The target is a NIPSNAP protein from Bacillaceae.

Target sequence: MSQPVQVFMEYKIKEDKVGHYEEAMPAILRKLEEYEASQIHWYGAADQQRLYVEMYTVPTMAHYHEIKNLRREATNPFFGKLAHYIDGGLEKLHCWAFIQRL

Starting nanobody, numbered sequentially along the chain: QVQLVETGGGLVQPGGSLRLSCTASGFTPNSLFMYWVRQAPGKGLEWLSEINLRKGTTSYADSVKGRFTISRDNAKNTLYLQMNSLQPDDTAVYFCAKTGPSPYDPDKYYTYWGQGTQVTVSS

Backbone model:
């Protein structure tokens, strides 16, 4: 049986794109639910300007890999918009997958 | 190599219907999601529909909602797009797509695209 996977996605937003980014994010977060993401949280770093983190749970590592691939598709109508906002582009959308230990 | 092949395109009159099919050759990885995407002349890609192959849930772009239906035949491993009430604005090359692991690295995932099939809606 596969274990649930805790996903982190971290990136920095270009200085002049913060407003556009924050306007786009609610739809992006709702779209993640269609890929079976749950417990979705979106944070700005408290002590670092324009650093953002997304956290959510998915059922399997395959879900993580497919979402990660879609997050890097510049032509995706929801996720690809971030290519214009992320400092350094979609390659700087850093992704980690964790399994709960206890 | 992984290759997706779309069939079922062609010339149809306004108001007509077509069913596109997408079959895979040469690849074995399971996908969780499959998609239909189109590109009209002189325009960018428009993602039309997706299916969660695990749960069977579907979603659609507003431009096609109510007219197009994505489905899959598990026995034939074939993805379909039923297109009804076609209009000239639906003229485009239609692609199917799926995500899955690389044959070279199972932890790297790609979006695999078909060659596309032309749909022309014209009187």
């Amino acid at each position: 049986m596969s274990q649930p996977v805790q996903v982190f996605m971290e990136y920095k937003i270009k200085e002049d794109k913060v407003g556009h980014y924050e306007e786009a994010m609610p739809a992006i977060l709702r779209k993640l639910e269609e890929y079976e993401a749950s417990q979705i949280h979106w944070y700005g770093a408290a002590d670092q300007q324009r650093l953002y983190v997304e956290m959510y749970t998915v059922p399997t590592m395959a879900h993580y890999h497919e979402i990660k691939n879609l997050r890097r598709e510049a032509t995706n109508p929801f996720f690809g918009k971030l290519a214009h906002y992320i400092d350094g582009g979609l390659e700087k959308l850093h992704c980690w997958a964790f399994i709960q230990r206890l | 190599q992984v290759q997706l092949v779309e069939t079922g395109g062609g010339l149809v009159q306004p108001g007509g219907s077509l069913r596109l099919s997408c079959t895979a050759s040469g690849f074995t990885p399971n996908s969780l999601f499959m998609y239909w995407v189109r590109q009209a002349p002189g325009k960018g890609l428009e993602w039309l529909s997706e299916i969660n192959l695990r749960k069977g849930t579907t979603s659609y772009a507003d431009s096609v909602k109510g007219r197009f239906t994505i489905s899959r035949d598990n026995a034939k491993n074939t993805l379909y797009l039923q297109m009804n009430s076609l209009q000239p604005d639906d003229t485009a090359v239609y692609f199917c797509a799926k995500t899955g692991p690389s044959p070279y690295d199972p932890d790297k995932y790609y979006t695999y695209w078909g060659q596309g099939t032309q749909v022309t809606v014209s009187s």

Nothing here is measured experimentally; structures and binding effects alike are computational predictions.

## Arginine at 33, leucine at 111

With Phe33 changed to Arg and Thr111 to Leu, is the binder predicted to bind more weakly or more strongly than the reference, the best design so far? Much more weakly, most likely.

In the starting nanobody, our first reference, Phe33 in CDR1 rests against the target's Tyr35 and Glu66, while Thr111 in CDR3 hydrogen-bonds to target Asn69. The variant has no reliably predicted binding position, and the two substitutions' effects cannot be separated.

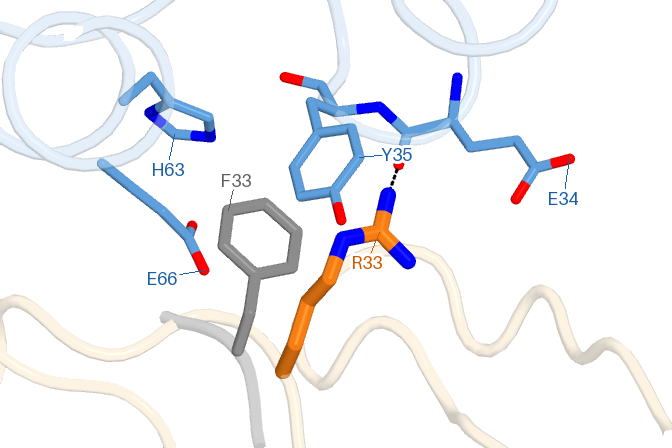
Phe33 to Arg near target Tyr35 and Glu66, with the old side chain gray, the new one orange and target residues blue. The close-ups each come from a single predicted structure, whose polar contacts are dashed; some don't hold up in repeat predictions, and the text doesn't count them.

## Isoleucine at 109

How does Tyr109 to Ile affect this binder? It probably falls far short of the reference.

The CDR3 tyrosine lies against His65, Glu66 and Asn69 on a target helix. With isoleucine, the modelled complex becomes uncertain, suggesting that a branched hydrophobic group is a poor substitute for a flat ring here.

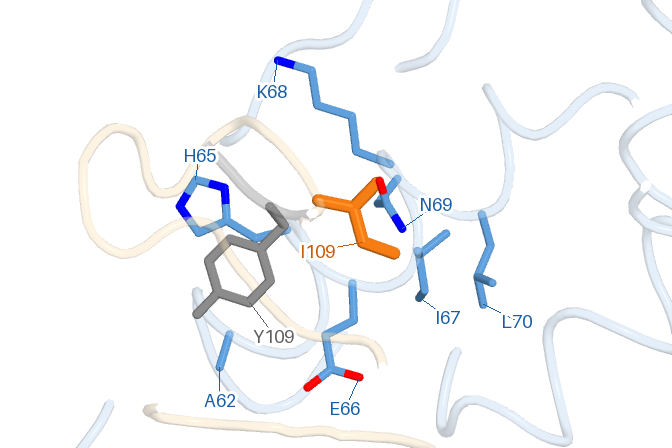
Tyr109 to Ile, overlaid on the reference pose near target His65, Glu66 and Asn69.

## Lysine at 109

Were the binder to carry Tyr109 to Lys, how would it fare? Likely far worse than the reference.

Lysine could in principle pair with the target's Glu66, but no dependable binding arrangement emerges. A flexible, charged chain may be unable to cover the helix as the ring does.

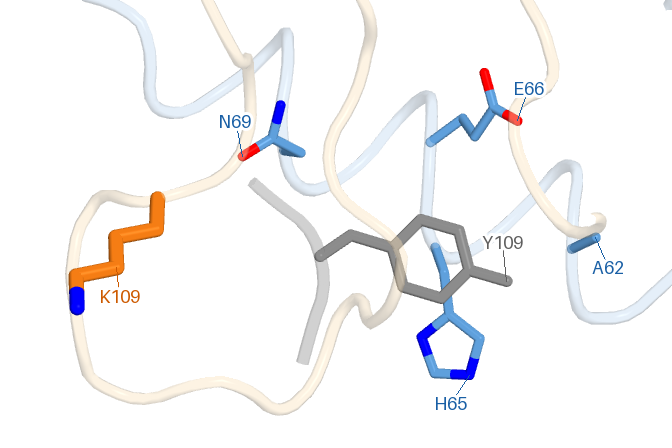
Tyr109 to Lys, overlaid on the reference pose near target His65, Glu66 and Asn69.

## Aspartate at 33

Would the Phe33 to Asp design be expected to bind more weakly or more strongly than the reference? More weakly, most likely.

The substitution removes the ring touching target Tyr35 and Glu66, and the new contacts are uncertain. Lost packing and repulsion from the acidic Glu66 are both plausible costs.

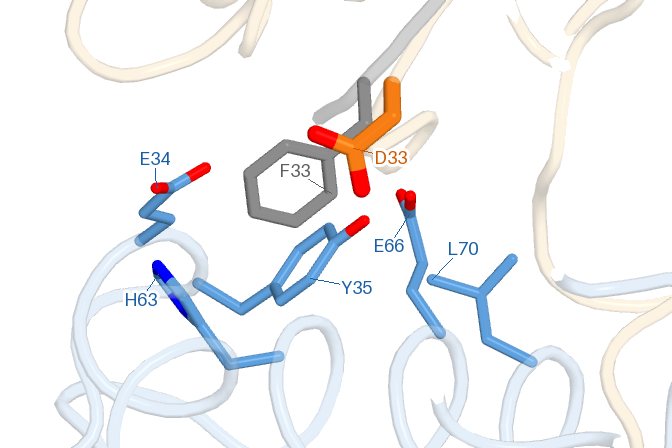
Phe33 to Asp, overlaid on the reference pose near target Glu34, Tyr35 and Glu66.

## Isoleucine at 32, tyrosine at 33

What do Leu32 to Ile and Phe33 to Tyr do to the binder together? This design probably underperforms the reference.

Leu32 in CDR1 nestles against target Ala62, His63 and Glu66, and its backbone hydrogen-bonds to that glutamate. Both substitutions are conservative, yet the binder's placement becomes doubtful. This patch may be sensitive to a shifted branch, an added hydroxyl or both.

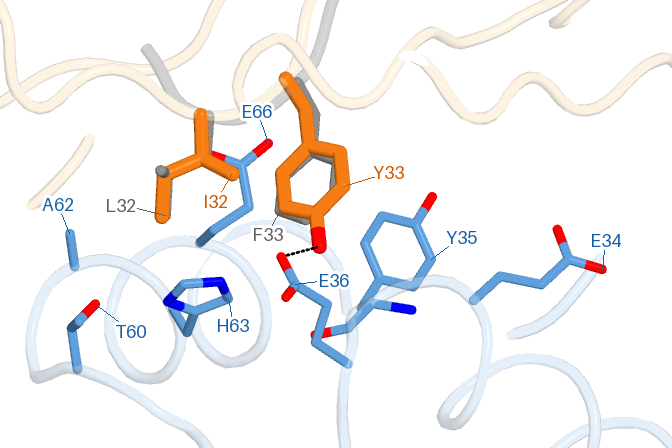
Leu32 to Ile and Phe33 to Tyr beside target Tyr35, Ala62, His63 and Glu66.

## Glutamine at 107, histidine at 109

How would the binder fare with Asp107 to Gln and Tyr109 to His? Likely much worse than the reference.

Asp107 in CDR3 bonds to target His65 through its backbone, which glutamine could also do in principle. Histidine keeps a ring at 109, though a smaller, more polar one. With no trustworthy model of the complex, either change could be responsible.

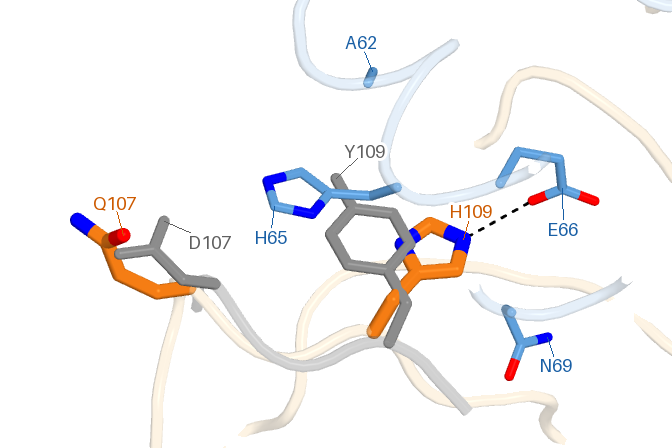
Asp107 to Gln and Tyr109 to His beside target His65, Glu66 and Asn69.

## Valine at 109

Is Tyr109 to Val predicted to weaken or strengthen binding relative to the reference? Most likely it weakens it greatly.

The variant has no clear position on the target. Valine is probably too small to span target His65, Glu66 and Asn69 as tyrosine does.

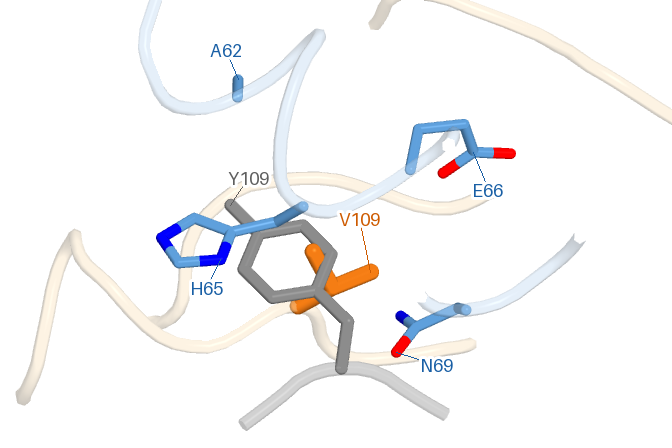
Tyr109 to Val beside target Ala62, His65, Glu66 and Asn69.

## Glutamine at 110

How does Tyr110 to Gln affect the binder? It probably outperforms the reference.

Both the old and new CDR3 residues only graze target Asn69, so local contacts do not explain the gain. Elsewhere, the binder's Tyr35 and Trp47 gain hydrogen bonds to target Glu66 and Thr75, respectively, while its Leu32 stops packing against Glu66. The benefit may be indirect, and this design becomes the reference.

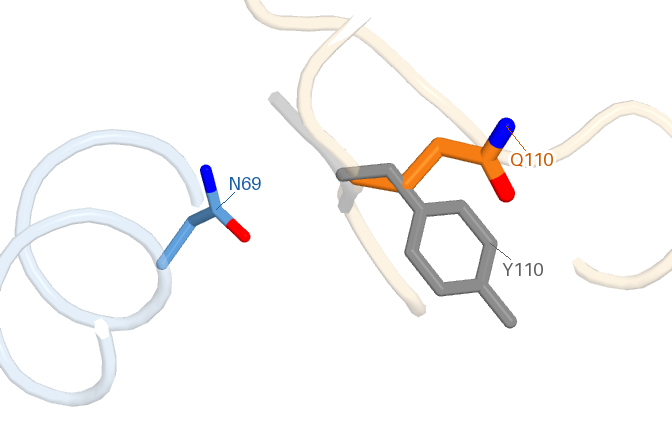
Tyr110 to Gln beside target Asn69.

## Tryptophan at 111

Were the binder to carry Thr111 to Trp, how would it compare? Likely better than the reference.

Threonine's hydrogen bond to target Asn69 gives way to a broad ring lying against Asn69, Leu70 and Glu73. That coverage seems to outweigh the binder's losses elsewhere: Trp47 against target Leu70, Tyr109 against Asn69, and the Asp107 backbone bond to His65. Trp111 joins Gln110 in the reference.

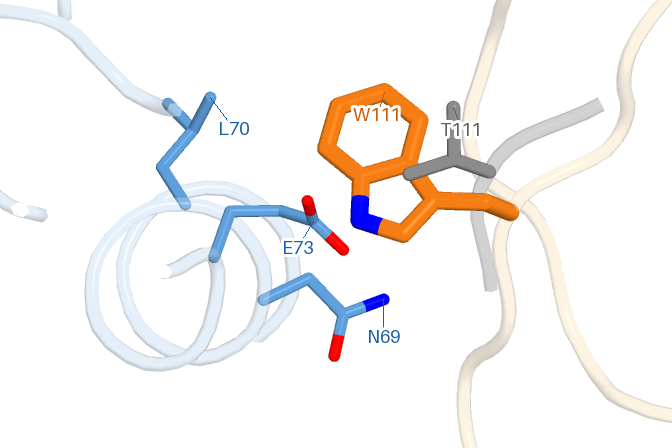
Thr111 to Trp beside target Asn69, Leu70 and Glu73.

## Histidine at 32, valine at 33

Would a design with Leu32 to His and Phe33 to Val be expected to bind more weakly or more strongly than the reference? Far more weakly, most likely.

Leu32 touches target Ala62 and His63, and Phe33 touches target Tyr35 and Glu66. Making the first more polar and the second smaller plausibly spoils this fit, though the new contacts cannot be assigned.

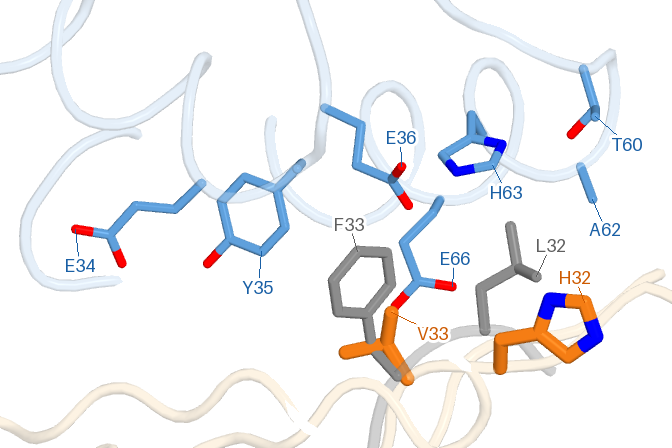
Leu32 to His and Phe33 to Val, overlaid on the reference pose near target Tyr35, Ala62, His63 and Glu66.

## Serine at 29, tryptophan at 109

What is the effect of pairing Pro29 to Ser with Tyr109 to Trp? The design probably beats the reference.

Position 29 in CDR1 makes no lasting target contact with either residue. Trp109 keeps the tyrosine's contact with target His65 and its backbone hydrogen bond to Asn69, and also reaches Ala62. The larger ring is a plausible contributor, but serine could also alter its own loop. Both substitutions are carried forward.

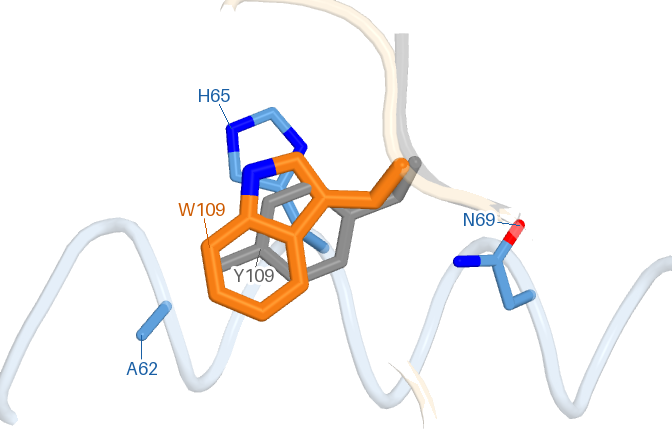
Tyr109 to Trp beside target Ala62, His65 and Asn69.

## Valine at 99

How would the binder fare with Thr99 to Val? Likely better than the reference.

This CDR3 threonine sits against target Glu66 and Asn69, hydrogen-bonding to the former. Valine loses the bond but keeps both packing contacts with nearly the same shape. Perhaps burying a methyl group here costs less than burying a hydroxyl. Val99 enters the reference.

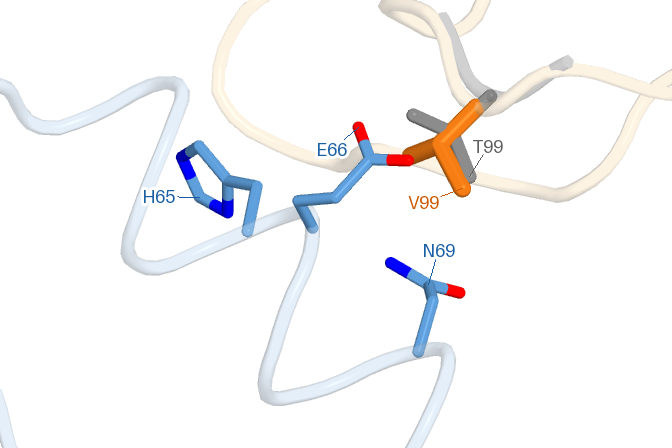
Thr99 to Val beside target His65, Glu66 and Asn69.

## Glycine at 32, tryptophan at 52

With Leu32 to Gly and Asn52 to Trp, is the predicted affinity lower or higher than the reference's? Much lower, most likely.

Glycine removes the side chain that meets target Ala62 and His63, while bulky tryptophan replaces a CDR2 residue that hydrogen-bonds to target Glu36. Either could explain why no convincing complex is predicted.

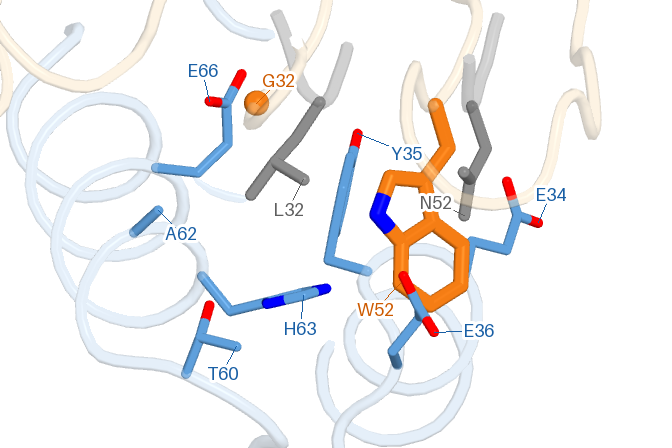
Leu32 to Gly and Asn52 to Trp, overlaid on the reference pose near target Glu36, Ala62 and His63.

## Isoleucine for tryptophan at 109

How does Trp109 to Ile affect the binder? It probably trails the reference by a wide margin.

Tryptophan covers target Ala62 and His65 and, in the current reference, hydrogen-bonds to His65. Isoleucine's side chain offers neither a ring nor a hydrogen bond, and the binding position again becomes uncertain.

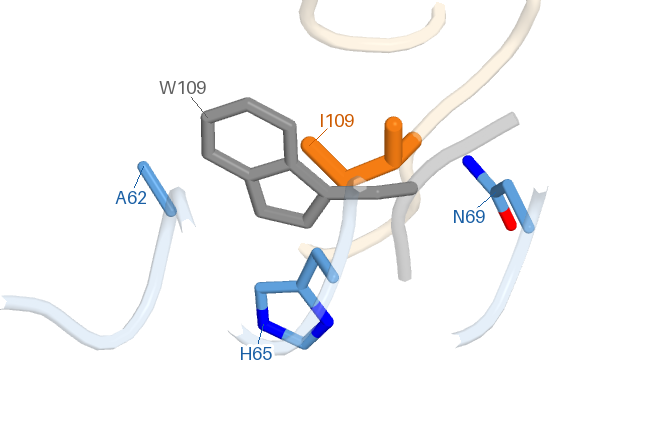
Trp109 to Ile beside target Ala62, His65 and Asn69.

## Leucine at 99

Were the binder to carry Val99 to Leu, how would it fare? Likely far worse than the reference.

Leucine keeps valine's contacts with target Glu66 and Asn69 and adds His65. However, the binder's Trp109 and Trp111 both lose their hydrogen bonds to Asn69. The longer side chain may crowd its neighbors out of position.

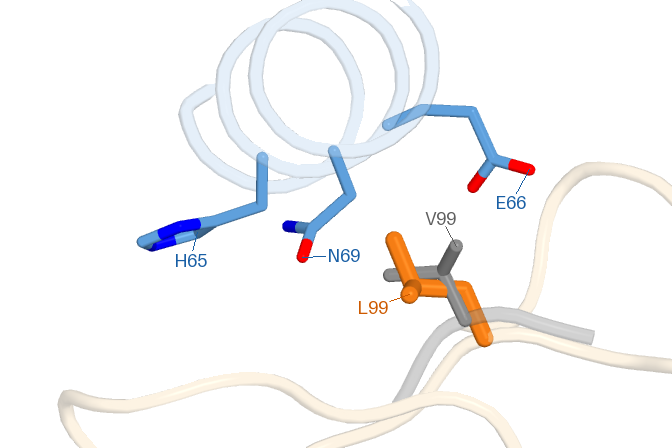
Val99 to Leu beside target His65, Glu66 and Asn69.

## Phenylalanine at 111

Is the Trp111 to Phe design predicted to bind more weakly or more strongly than the reference? Probably neither; they are roughly equal.

Phenylalanine loses the hydrogen bond to the backbone of target Asn69, but still lies against Asn69 and Leu70 and also touches Glu73. The binder's Trp47 regains target Leu70, while its Tyr35 loses packing against Glu66. These changes appear to balance, and the reference keeps Trp111.

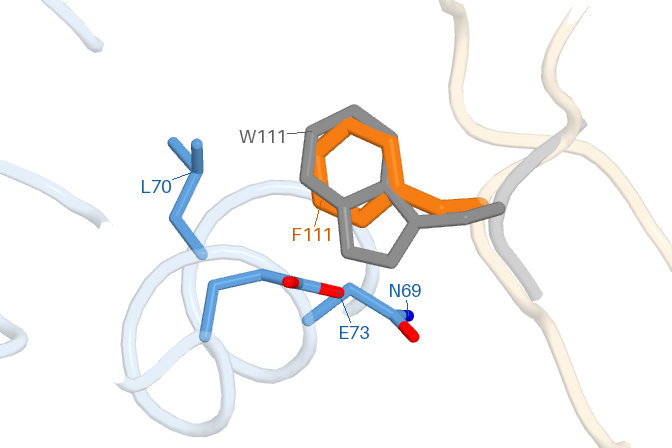
Trp111 to Phe beside target Asn69, Leu70 and Glu73.

## Proline at 29, isoleucine at 109

What do Ser29 to Pro and Trp109 to Ile do together? The design probably falls far below the reference.

Ser29 has no stable target contact, whereas Trp109 engages target Ala62, His65 and Asn69. The variant cannot be placed reliably, but Ile109 alone has that effect too, so this says little about position 29.

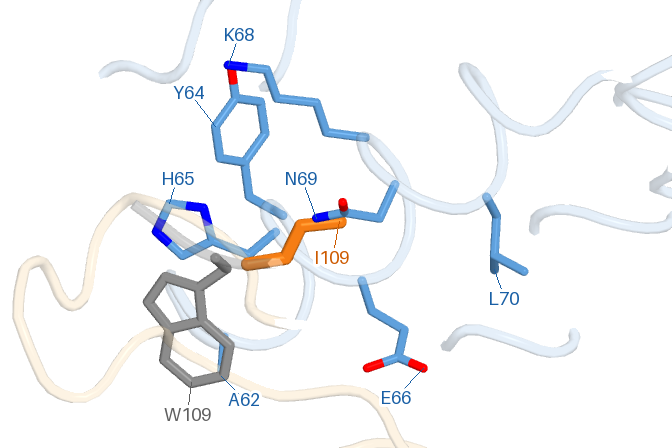
Trp109 to Ile, overlaid on the reference pose near target Ala62, His65 and Asn69.

## What this target wants

The best design combines Pro29 to Ser, Thr99 to Val, Tyr109 to Trp, Tyr110 to Gln and Thr111 to Trp. It is predicted to be far better than the start, with a confidently modelled interface.

Final sequence: QVQLVETGGGLVQPGGSLRLSCTASGFTSNSLFMYWVRQAPGKGLEWLSEINLRKGTTSYADSVKGRFTISRDNAKNTLYLQMNSLQPDDTAVYFCAKVGPSPYDPDKWQWYWGQGTQVTVSS

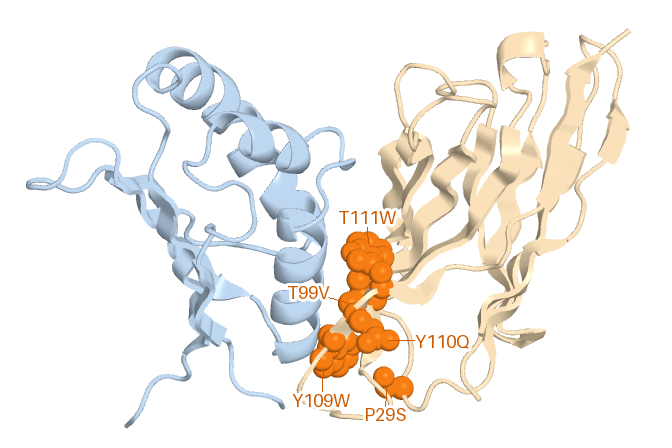
The final complex, with the target pale blue, the binder pale orange and side chains that differ from the start as orange spheres.

The predictions favor a binder that covers the target's helical surface from Ala62 to Leu70 with two aromatic side chains and a compact one. Binder position 109 prefers a large ring, tryptophan in the best design, while isoleucine, valine and lysine do badly. Position 111 accepts tryptophan or phenylalanine. At 99, valine beats threonine, and the longer leucine is best avoided. Glutamine is favored over tyrosine at 110 despite hardly meeting the target.

In CDR1, the predictions favor keeping Leu32 against target Ala62 and His63, and Phe33 against target Tyr35 and Glu66. Every design altering them fares worse, although only Phe33 to Asp is tested alone.

Around this core, the binder's Glu50 and Arg54 form modelled salt bridges with target Lys31 and Glu36, respectively. Its Tyr35, Asn52 and Ser59 add hydrogen bonds, and its framework Leu45 and Trp47 meet the target loop around Thr75. These positions are largely unexplored, so the cautious course is to preserve their chemistry while fitting the rings to the helix without crowding them.